# A nanobody against an ArsR/SmtB transcription factor

The starting design is a nanobody that lays its three binding loops, the CDRs, against an ArsR/SmtB family transcription factor from Polynucleobacter. Every structure here, and every gain, loss or tie, is estimated by computation rather than measured.

Target sequence: MPKSAVLEVENTITDELVEEIAAVLKALSTPLRLRMVCELCTQPRTVSELIQIVGVRQTLVSQQLATLRELGIIDKRRDGTKMIYRIADENAIKIVSSLCEIYKN

Starting nanobody: QVQLVESGGGLVQPGGSLRLSCAASGFTQTIIAMGWYRQAPGKQRELVARFILGALTDYADSVKGRFTISGDNAKNTVYLQMNSLKPEDTAVYYCNAYVYVRSWSDDDYTYWGQGTQVTVSS

Folding the sequences together gives this model.
């Protein structure tokens, strides 16, 4: 466990926590990245599948994947000749789930 | 121990209705999606409906307007209401769960029920 669990972090809003939350919200604040995260929540997907779903050029999709991976929101692994992506951050899943609950109709 | 338990299958006449349920138990991890796939004899398993992130729904085109998926998040249970059933809906219906795992492999993040038979016959 990180040392923050010893420091009673459950009731304290630290600068580190604020920065972490803000970074996640910023990563999800563009429609393209939010759509990609939502699609990755439904199942792991290849780059080709994401390109087909979101309908934009490959270089833009790759840039968004790199951004999300840098933030730890997604990870990837090799499956033969293809790369597969999935949601790696359980908190991002919970955030997206809460947003879906709020906006569902 | 992790389980998906389906119920509600059976024999029904064309135009009839059935309600399937699937209860998840023993999961310690976040369930991202639960849903239903079906497989008719000699055919590949196909998506029917998914209940995603506790709120969103996704349907195969062939069942839109006739089938409704819903969930009870407190019970980790999803329901498939099947109305206006047709002979082509005859299949084994399998519950599926997609879960978050910290370190992934294909076998660790999806779970399947044993299946329940739905038969639509006059």

Numbering runs sequentially along each chain, without an antibody scheme, and residues belong to the binder unless marked as the target's. CDR1 and CDR2 rest mainly on the target's helices. CDR3 crosses the loop around target P44 and forms backbone hydrogen bonds with the strand carrying target R86.

Each variant is made from the parent, the best design so far, and its changes are kept only if it becomes the new parent.

## The CDR2 and CDR3 loops

Q: G54 grazes target E101, and S105 grazes target R77. What is the expected outcome of G54T+S105T?

A: Predicted binding is comparable, and the parent stays. Both threonines only brush the target, suggesting that they add little useful surface.

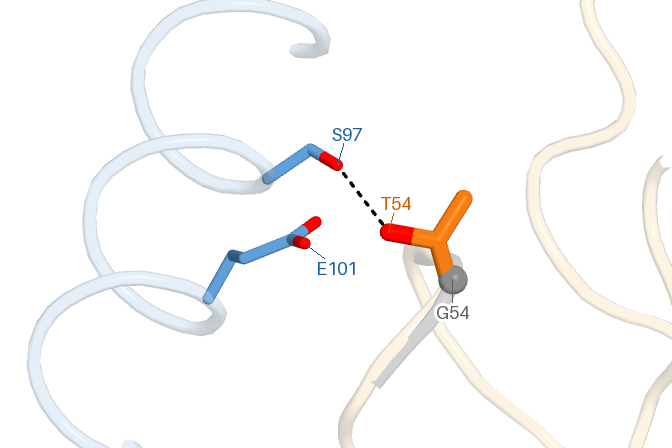
G54T beside target S97 and E101, with the old side chain gray, the new one orange and the target blue. The close-ups each come from a single predicted structure, whose polar contacts are dashed; a bond that most other predictions lack is treated as absent in the text.

Q: I52 packs against target T42, while S103 just reaches target R86. Does predicted binding get better or worse with I52F+S103R?

A: Far better, most likely, and this becomes the parent. F52 still lies on target T42, and R103 finds no steady partner. Nearby, R50 now packs against target T42, and L53 against target C38 and V96. The ring may seat CDR2 more snugly, though neither change is tested alone.

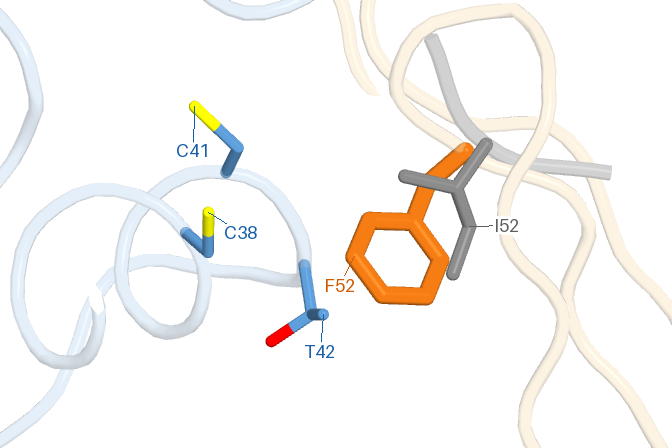
I52F near target C38, C41 and T42.

Q: Y100 rests on target A88, E90 and I93, hydrogen-bonding to the A88 backbone. R102 bonds through its backbone to target R86. Is the binder improved by Y100F+R102E?

A: It appears so in the prediction, and both changes carry forward. F100 gives up the hydrogen bond but adds target D89 to its packing, and E102 keeps the backbone bond. The hydroxyl seems dispensable, although the gain could come from either change.

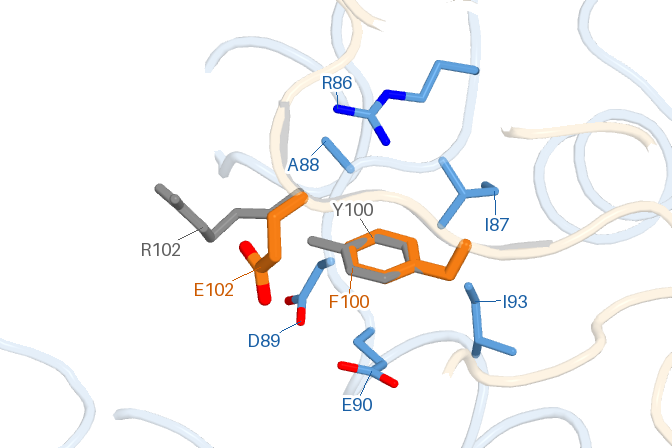
Y100F+R102E along target R86 to E90 and I93.

## Around the target's C41 and T42

Q: R50 packs against target T42 and hydrogen-bonds to target Q43, close to the like-charged target R45. Y98 covers target C41 to P44 and bonds to the target L40 backbone. Is R50N+Y98N expected to bind less well than the parent?

A: Yes, much weaker binding is predicted. N50 hardly reaches target T42, and N98 offers only a bond to that residue's backbone. Lost packing probably outweighs any relief from charge repulsion.

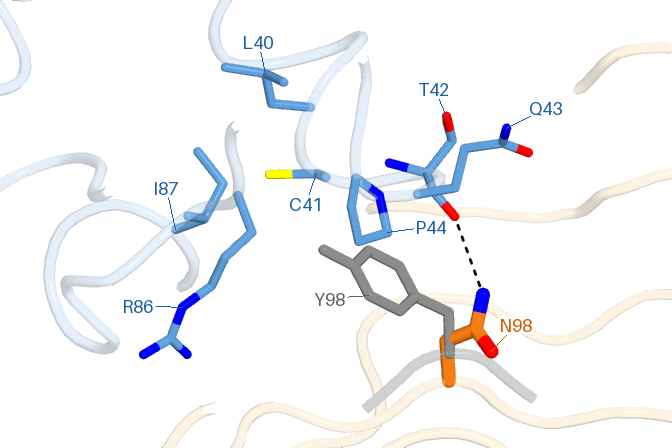
Y98N beside target L40 to P44.

Q: I32 sits against target C41 and I93, E102 has its backbone bond to target R86, and T110 has no steady contact. What outcome is expected from I32P+E102R+T110N?

A: Predicted binding improves, making this the new parent. P32 and R102 keep their predecessors' partners, N110 stays free, and Y98 loses its bond to target L40. The contacts do not explain the gain, though proline might stiffen CDR1 helpfully.

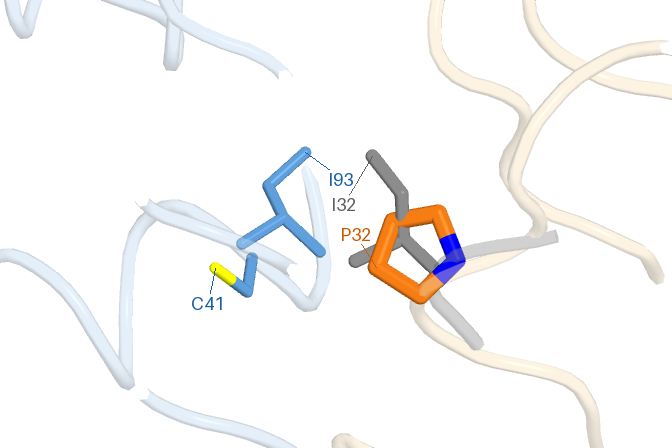
I32P against target C41 and I93.

## CDR2 and the backbone pairing of CDR3

Q: L56 packs against target C100, and the V101 backbone hydrogen-bonds to target R86. Is L56M+V101P predicted to bind better or worse?

A: Far worse, most likely. M56 keeps its partner, but positions 101 and 102 both lose their backbone bonds, and W104 slips off target P44 and I84. Proline has no backbone NH to donate and restricts the chain's shape, which probably disrupts the pairing.

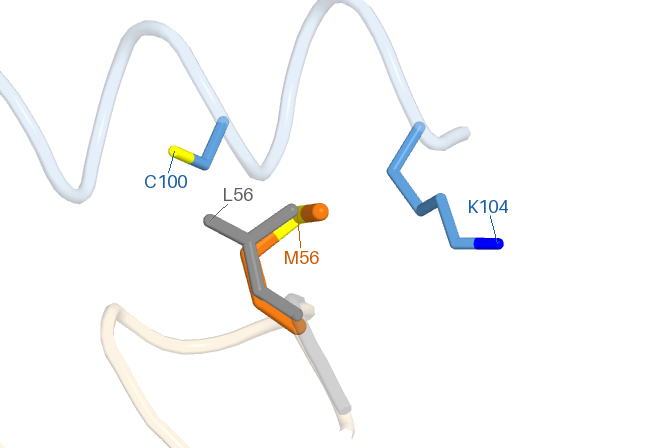
L56M near target C100 and K104.

Q: F52 lies on target T42, L56 on target C100, and V101 pairs with target R86. Does F52I+L56M+V101P improve the binder?

A: It appears not; predicted binding falls sharply. I52 still meets target T42, while M56 only grazes target C100. P101 packs against target R86, but the backbone bonds from 101 and 102 vanish again. A new one from R103 apparently cannot compensate.

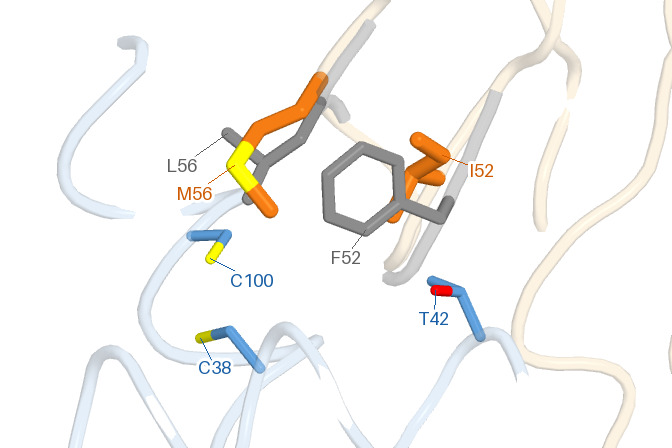
F52I+L56M near target C38, T42 and C100.

Q: R50 engages target T42 and Q43, and G54 skims target S97 and E101. Would one expect R50Y+G54D to bind less well than the parent?

A: Yes, far weaker binding is expected. Y50 scarcely touches target T42 and makes no bond to target Q43. D54 gains a hydrogen bond to target S97, yet A55 and framework N73 lose contact with target E101. Losing arginine's reach and placing an acid near that glutamate may both be costly.

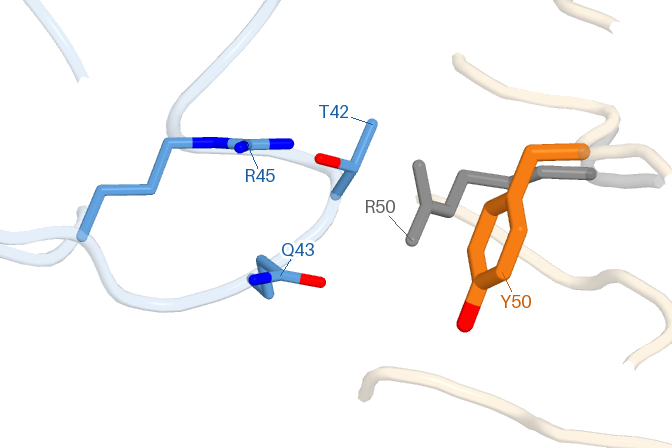
R50Y near target T42, Q43 and R45.

## The aromatic side chains of CDR3

Q: Y98 covers target C41 to P44, and F100 covers target A88 to E90 and I93. What is the expected outcome of Y98G+F100M?

A: Binding is predicted to be much impaired. The variant has no reliable modelled position on the target, so its contacts cannot be read. Removing both rings plausibly takes away too much packing surface.

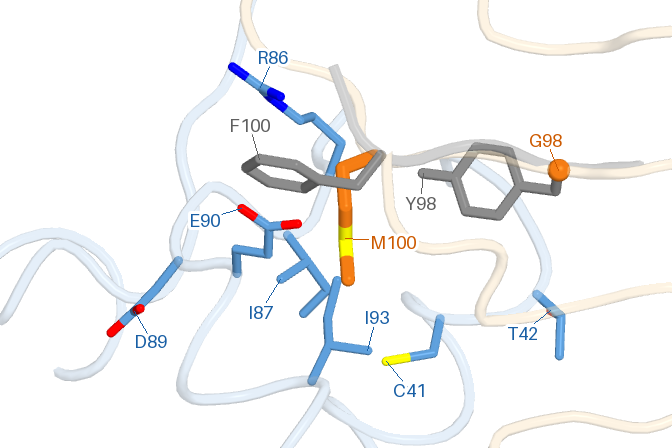
Y98G+F100M laid onto the parent's pose, near target C41, T42, E90 and I93.

Q: R102 bonds to target R86. W104 nestles among target P44, K76, R77 and I84 to R86, with a backbone bond to target R77. Does predicted binding rise or fall with R102S+W104Y?

A: It most likely falls. S102 preserves the backbone bond, whereas Y104 holds no steady contact. The vacated tryptophan site is the likelier cause.

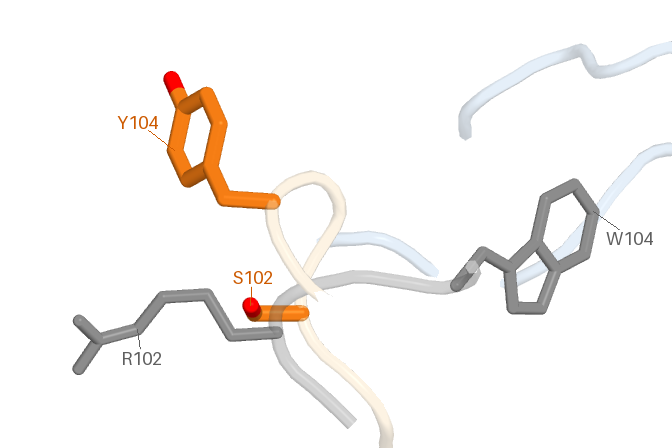
R102S+W104Y, with the old binder laid onto the new pose and no target residue near enough to draw.

Q: Y98 spans target C41 to P44, and Y109 also leans on target P44. Is the binder improved by Y98W+Y109F?

A: It appears not; modelled binding worsens greatly. F109 keeps its contact, but W98 misses target C41, and N73 loses its bond to target E101. The larger ring may fit poorly, though these shifts only partly explain such a drop.

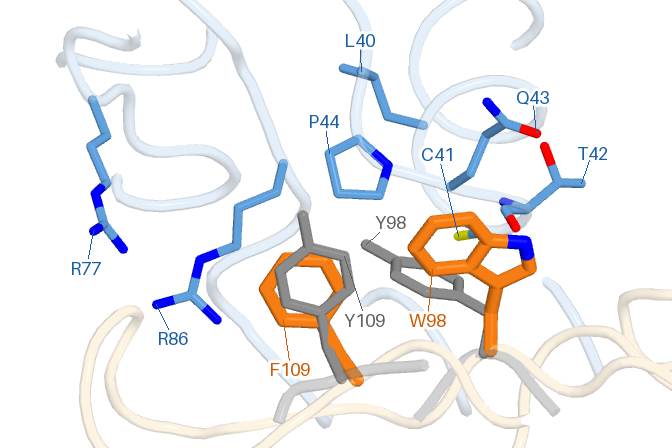
Y98W+Y109F near target C41 to P44 and R77.

Q: A33 grazes target C41 and T42, A55 packs against target C100, E101 and K104, and Y98 covers target C41 to P44. Is A33V+A55G+Y98S expected to bind less well than the parent?

A: Yes, a large loss is predicted. V33 packs against target T42, but G55 only brushes target K104 and S98 has no steady partner. P32, R50 and L53 also shed contacts, so trimming two side chains seems to loosen the wider interface.

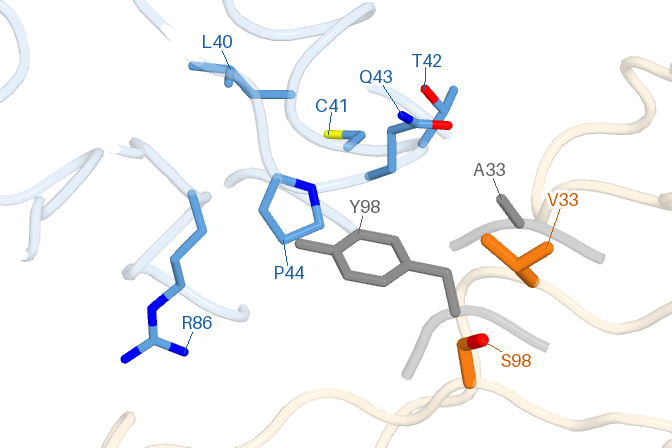
A33V+Y98S near target C41 to P44.

Q: With L56 on target C100 and Y98 across target C41 to P44, what is expected from L56M+Y98Q?

A: Modelled binding is impaired. M56 retains its contact, but Q98 merely skims target T42 and Q43, and R50 lets go of both. A flexible amide is probably a poor substitute for a flat ring here.

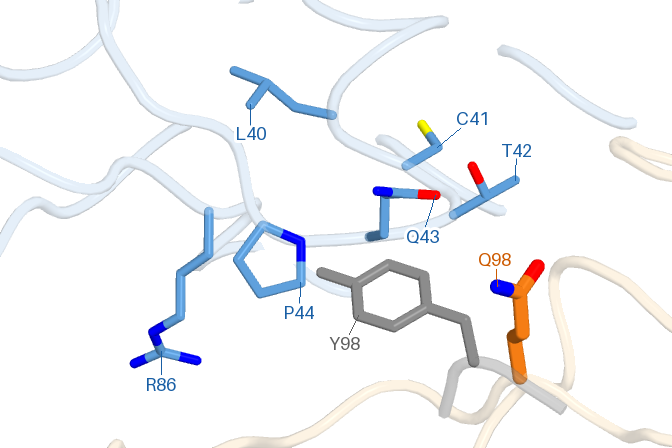
Y98Q beside target L40 to P44.

Q: G54 skims target S97 and E101, Y98 covers target C41 to P44, and F100 rests on target A88 to E90 and I93. Is G54L+Y98W+F100P predicted to bind better or worse?

A: Far worse, most likely. L54 packs more closely, W98 extends to target I87, and D106 gains a salt bridge with target R77. However, P100 touches only target I87, and W104 loses its backbone bond. The additions apparently cannot offset an uncovered patch and a disturbed CDR3.

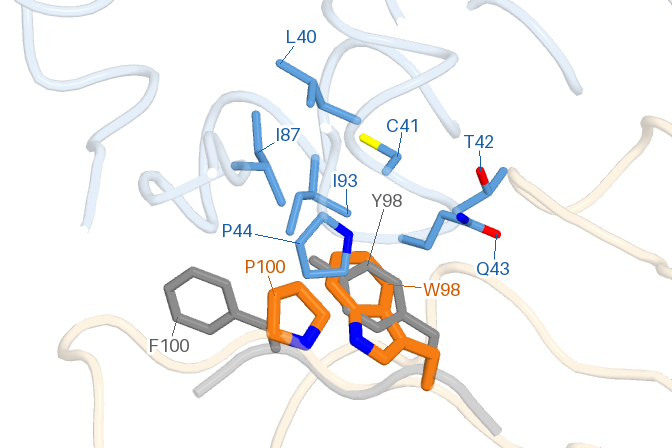
Y98W+F100P near target C41 to P44, I87 and I93.

Q: A55 sits against target C100, E101 and K104, F100 against target A88 to E90 and I93, and W104 between target P44 and the strands. Does A55I+F100Y+W104R improve the binder?

A: It appears not; predicted binding is much worse, and no dependable pose emerges. Arginine could be repelled by target K76, R77 and R86, and isoleucine could crowd the helix, but the causes cannot be separated.

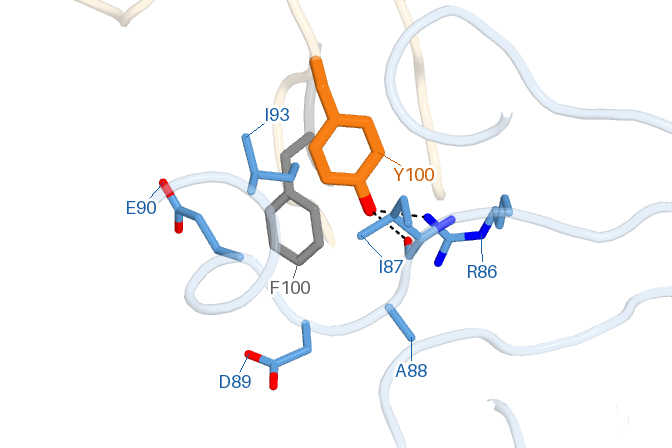
F100Y near target R86 to E90 and I93.

Q: F52 contacts target T42, W104 lies between target P44 and the strands, and Y109 contacts target P44. Would one expect F52I+W104F+Y109W to bind less well?

A: Yes, far weaker binding is expected. All three replacements keep their partners, with F104 adding target D75, while R50 stops packing against target T42. The contacts explain little, though smaller side chains at 52 and 104 may fill their sites less well.

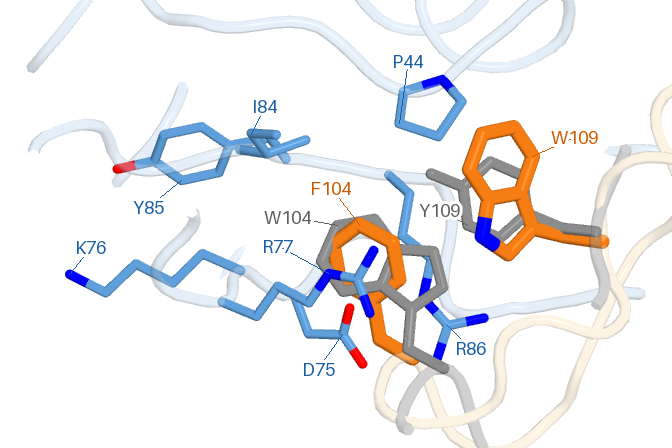
W104F+Y109W near target P44, D75 to R77 and I84 to R86.

## The helical face and the neighbouring strand

Q: A33 grazes target C41 and T42, F52 lies on target T42, and L53 packs among target C38, C41, V96, S97 and C100. What is the expected outcome of A33V+F52W+L53F?

A: Binding is expected to be much impaired. The new aromatics keep the same partners and V33 packs against target T42, but P32 loses target C41 and R50 loses target T42 and Q43. The combined bulk may push these neighbours away.

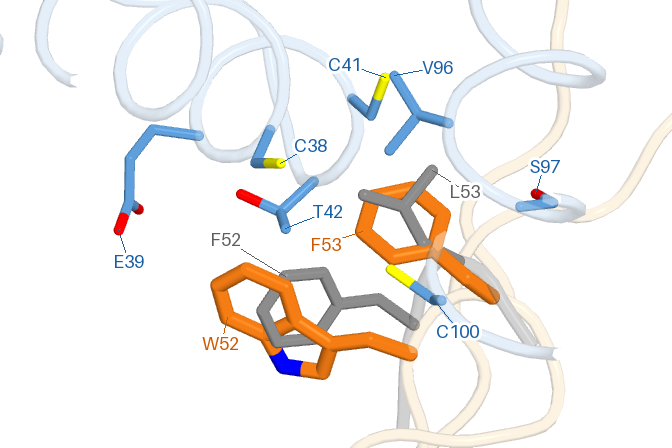
F52W+L53F near target C38, C41, T42, V96 and C100.

Q: L53 lies between the helices bearing target C38 and C100, and A55 meets target C100, E101 and K104. Does predicted binding get better or worse with L53T+A55L?

A: Far worse, most likely. T53 retains only target C100. L55 trades target E101 for target Y103, and L56 loses its packing. Threonine is probably too short and polar for this largely hydrophobic site, while leucine may crowd its neighbour.

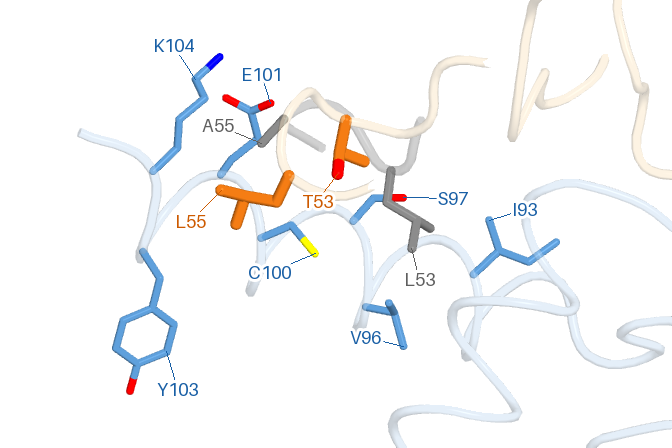
L53T+A55L near target V96, S97, C100, Y103 and K104.

Q: F100 rests on target A88 to E90 and I93, and V101 pairs with target R86. Is the binder improved by F100Y+V101P?

A: It appears not; predicted binding drops steeply. Y100 regains its bond to the target A88 backbone, but positions 101 and 102 lose theirs to target R86. Every variant carrying P101 shares this loss, which implicates the proline.

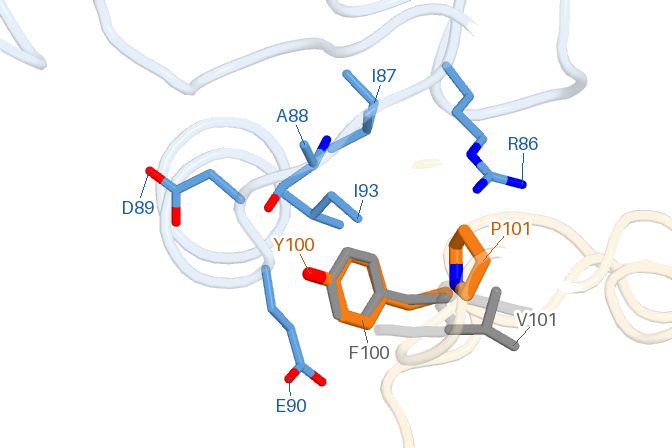
F100Y+V101P along target R86 to E90 and I93.

## What this target wants from a binder

The best design is the starting nanobody with I32P+I52F+Y100F+S103R+T110N, position 102 having returned to arginine. It is predicted to bind far better than the start, with a confidently modelled interface.

Final nanobody: QVQLVESGGGLVQPGGSLRLSCAASGFTQTIPAMGWYRQAPGKQRELVARFFLGALTDYADSVKGRFTISGDNAKNTVYLQMNSLKPEDTAVYYCNAYVFVRRWSDDDYNYWGQGTQVTVSS

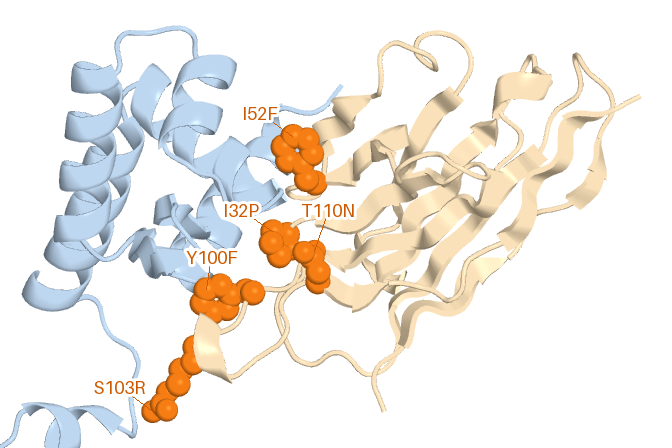
The final complex, with the target pale blue, the binder pale orange and the side chains that differ from the start as orange spheres.

Since changes always come in groups, single-position preferences are inferences. In CDR3, the predictions favor three rings: Y98 across target C41 to P44, F100 over target A88 to E90 and I93, and W104 between target P44 and the strands. Positions 101 and 102 should keep their backbone bonds to target R86, with either charge apparently tolerated at 102.

In CDR2, they favor the long reach of R50 to target T42 and Q43, F52 on target T42, a medium hydrophobic L53 between the helices, and a small A55 beside target C100. In CDR1, the compact P32 suits target C41 and I93.

The predictions argue against proline at 101, replacing R50, Y98 or W104, and enlarging several neighbouring side chains at once. An extra hydrogen bond or salt bridge does not appear to repay the loss of established packing.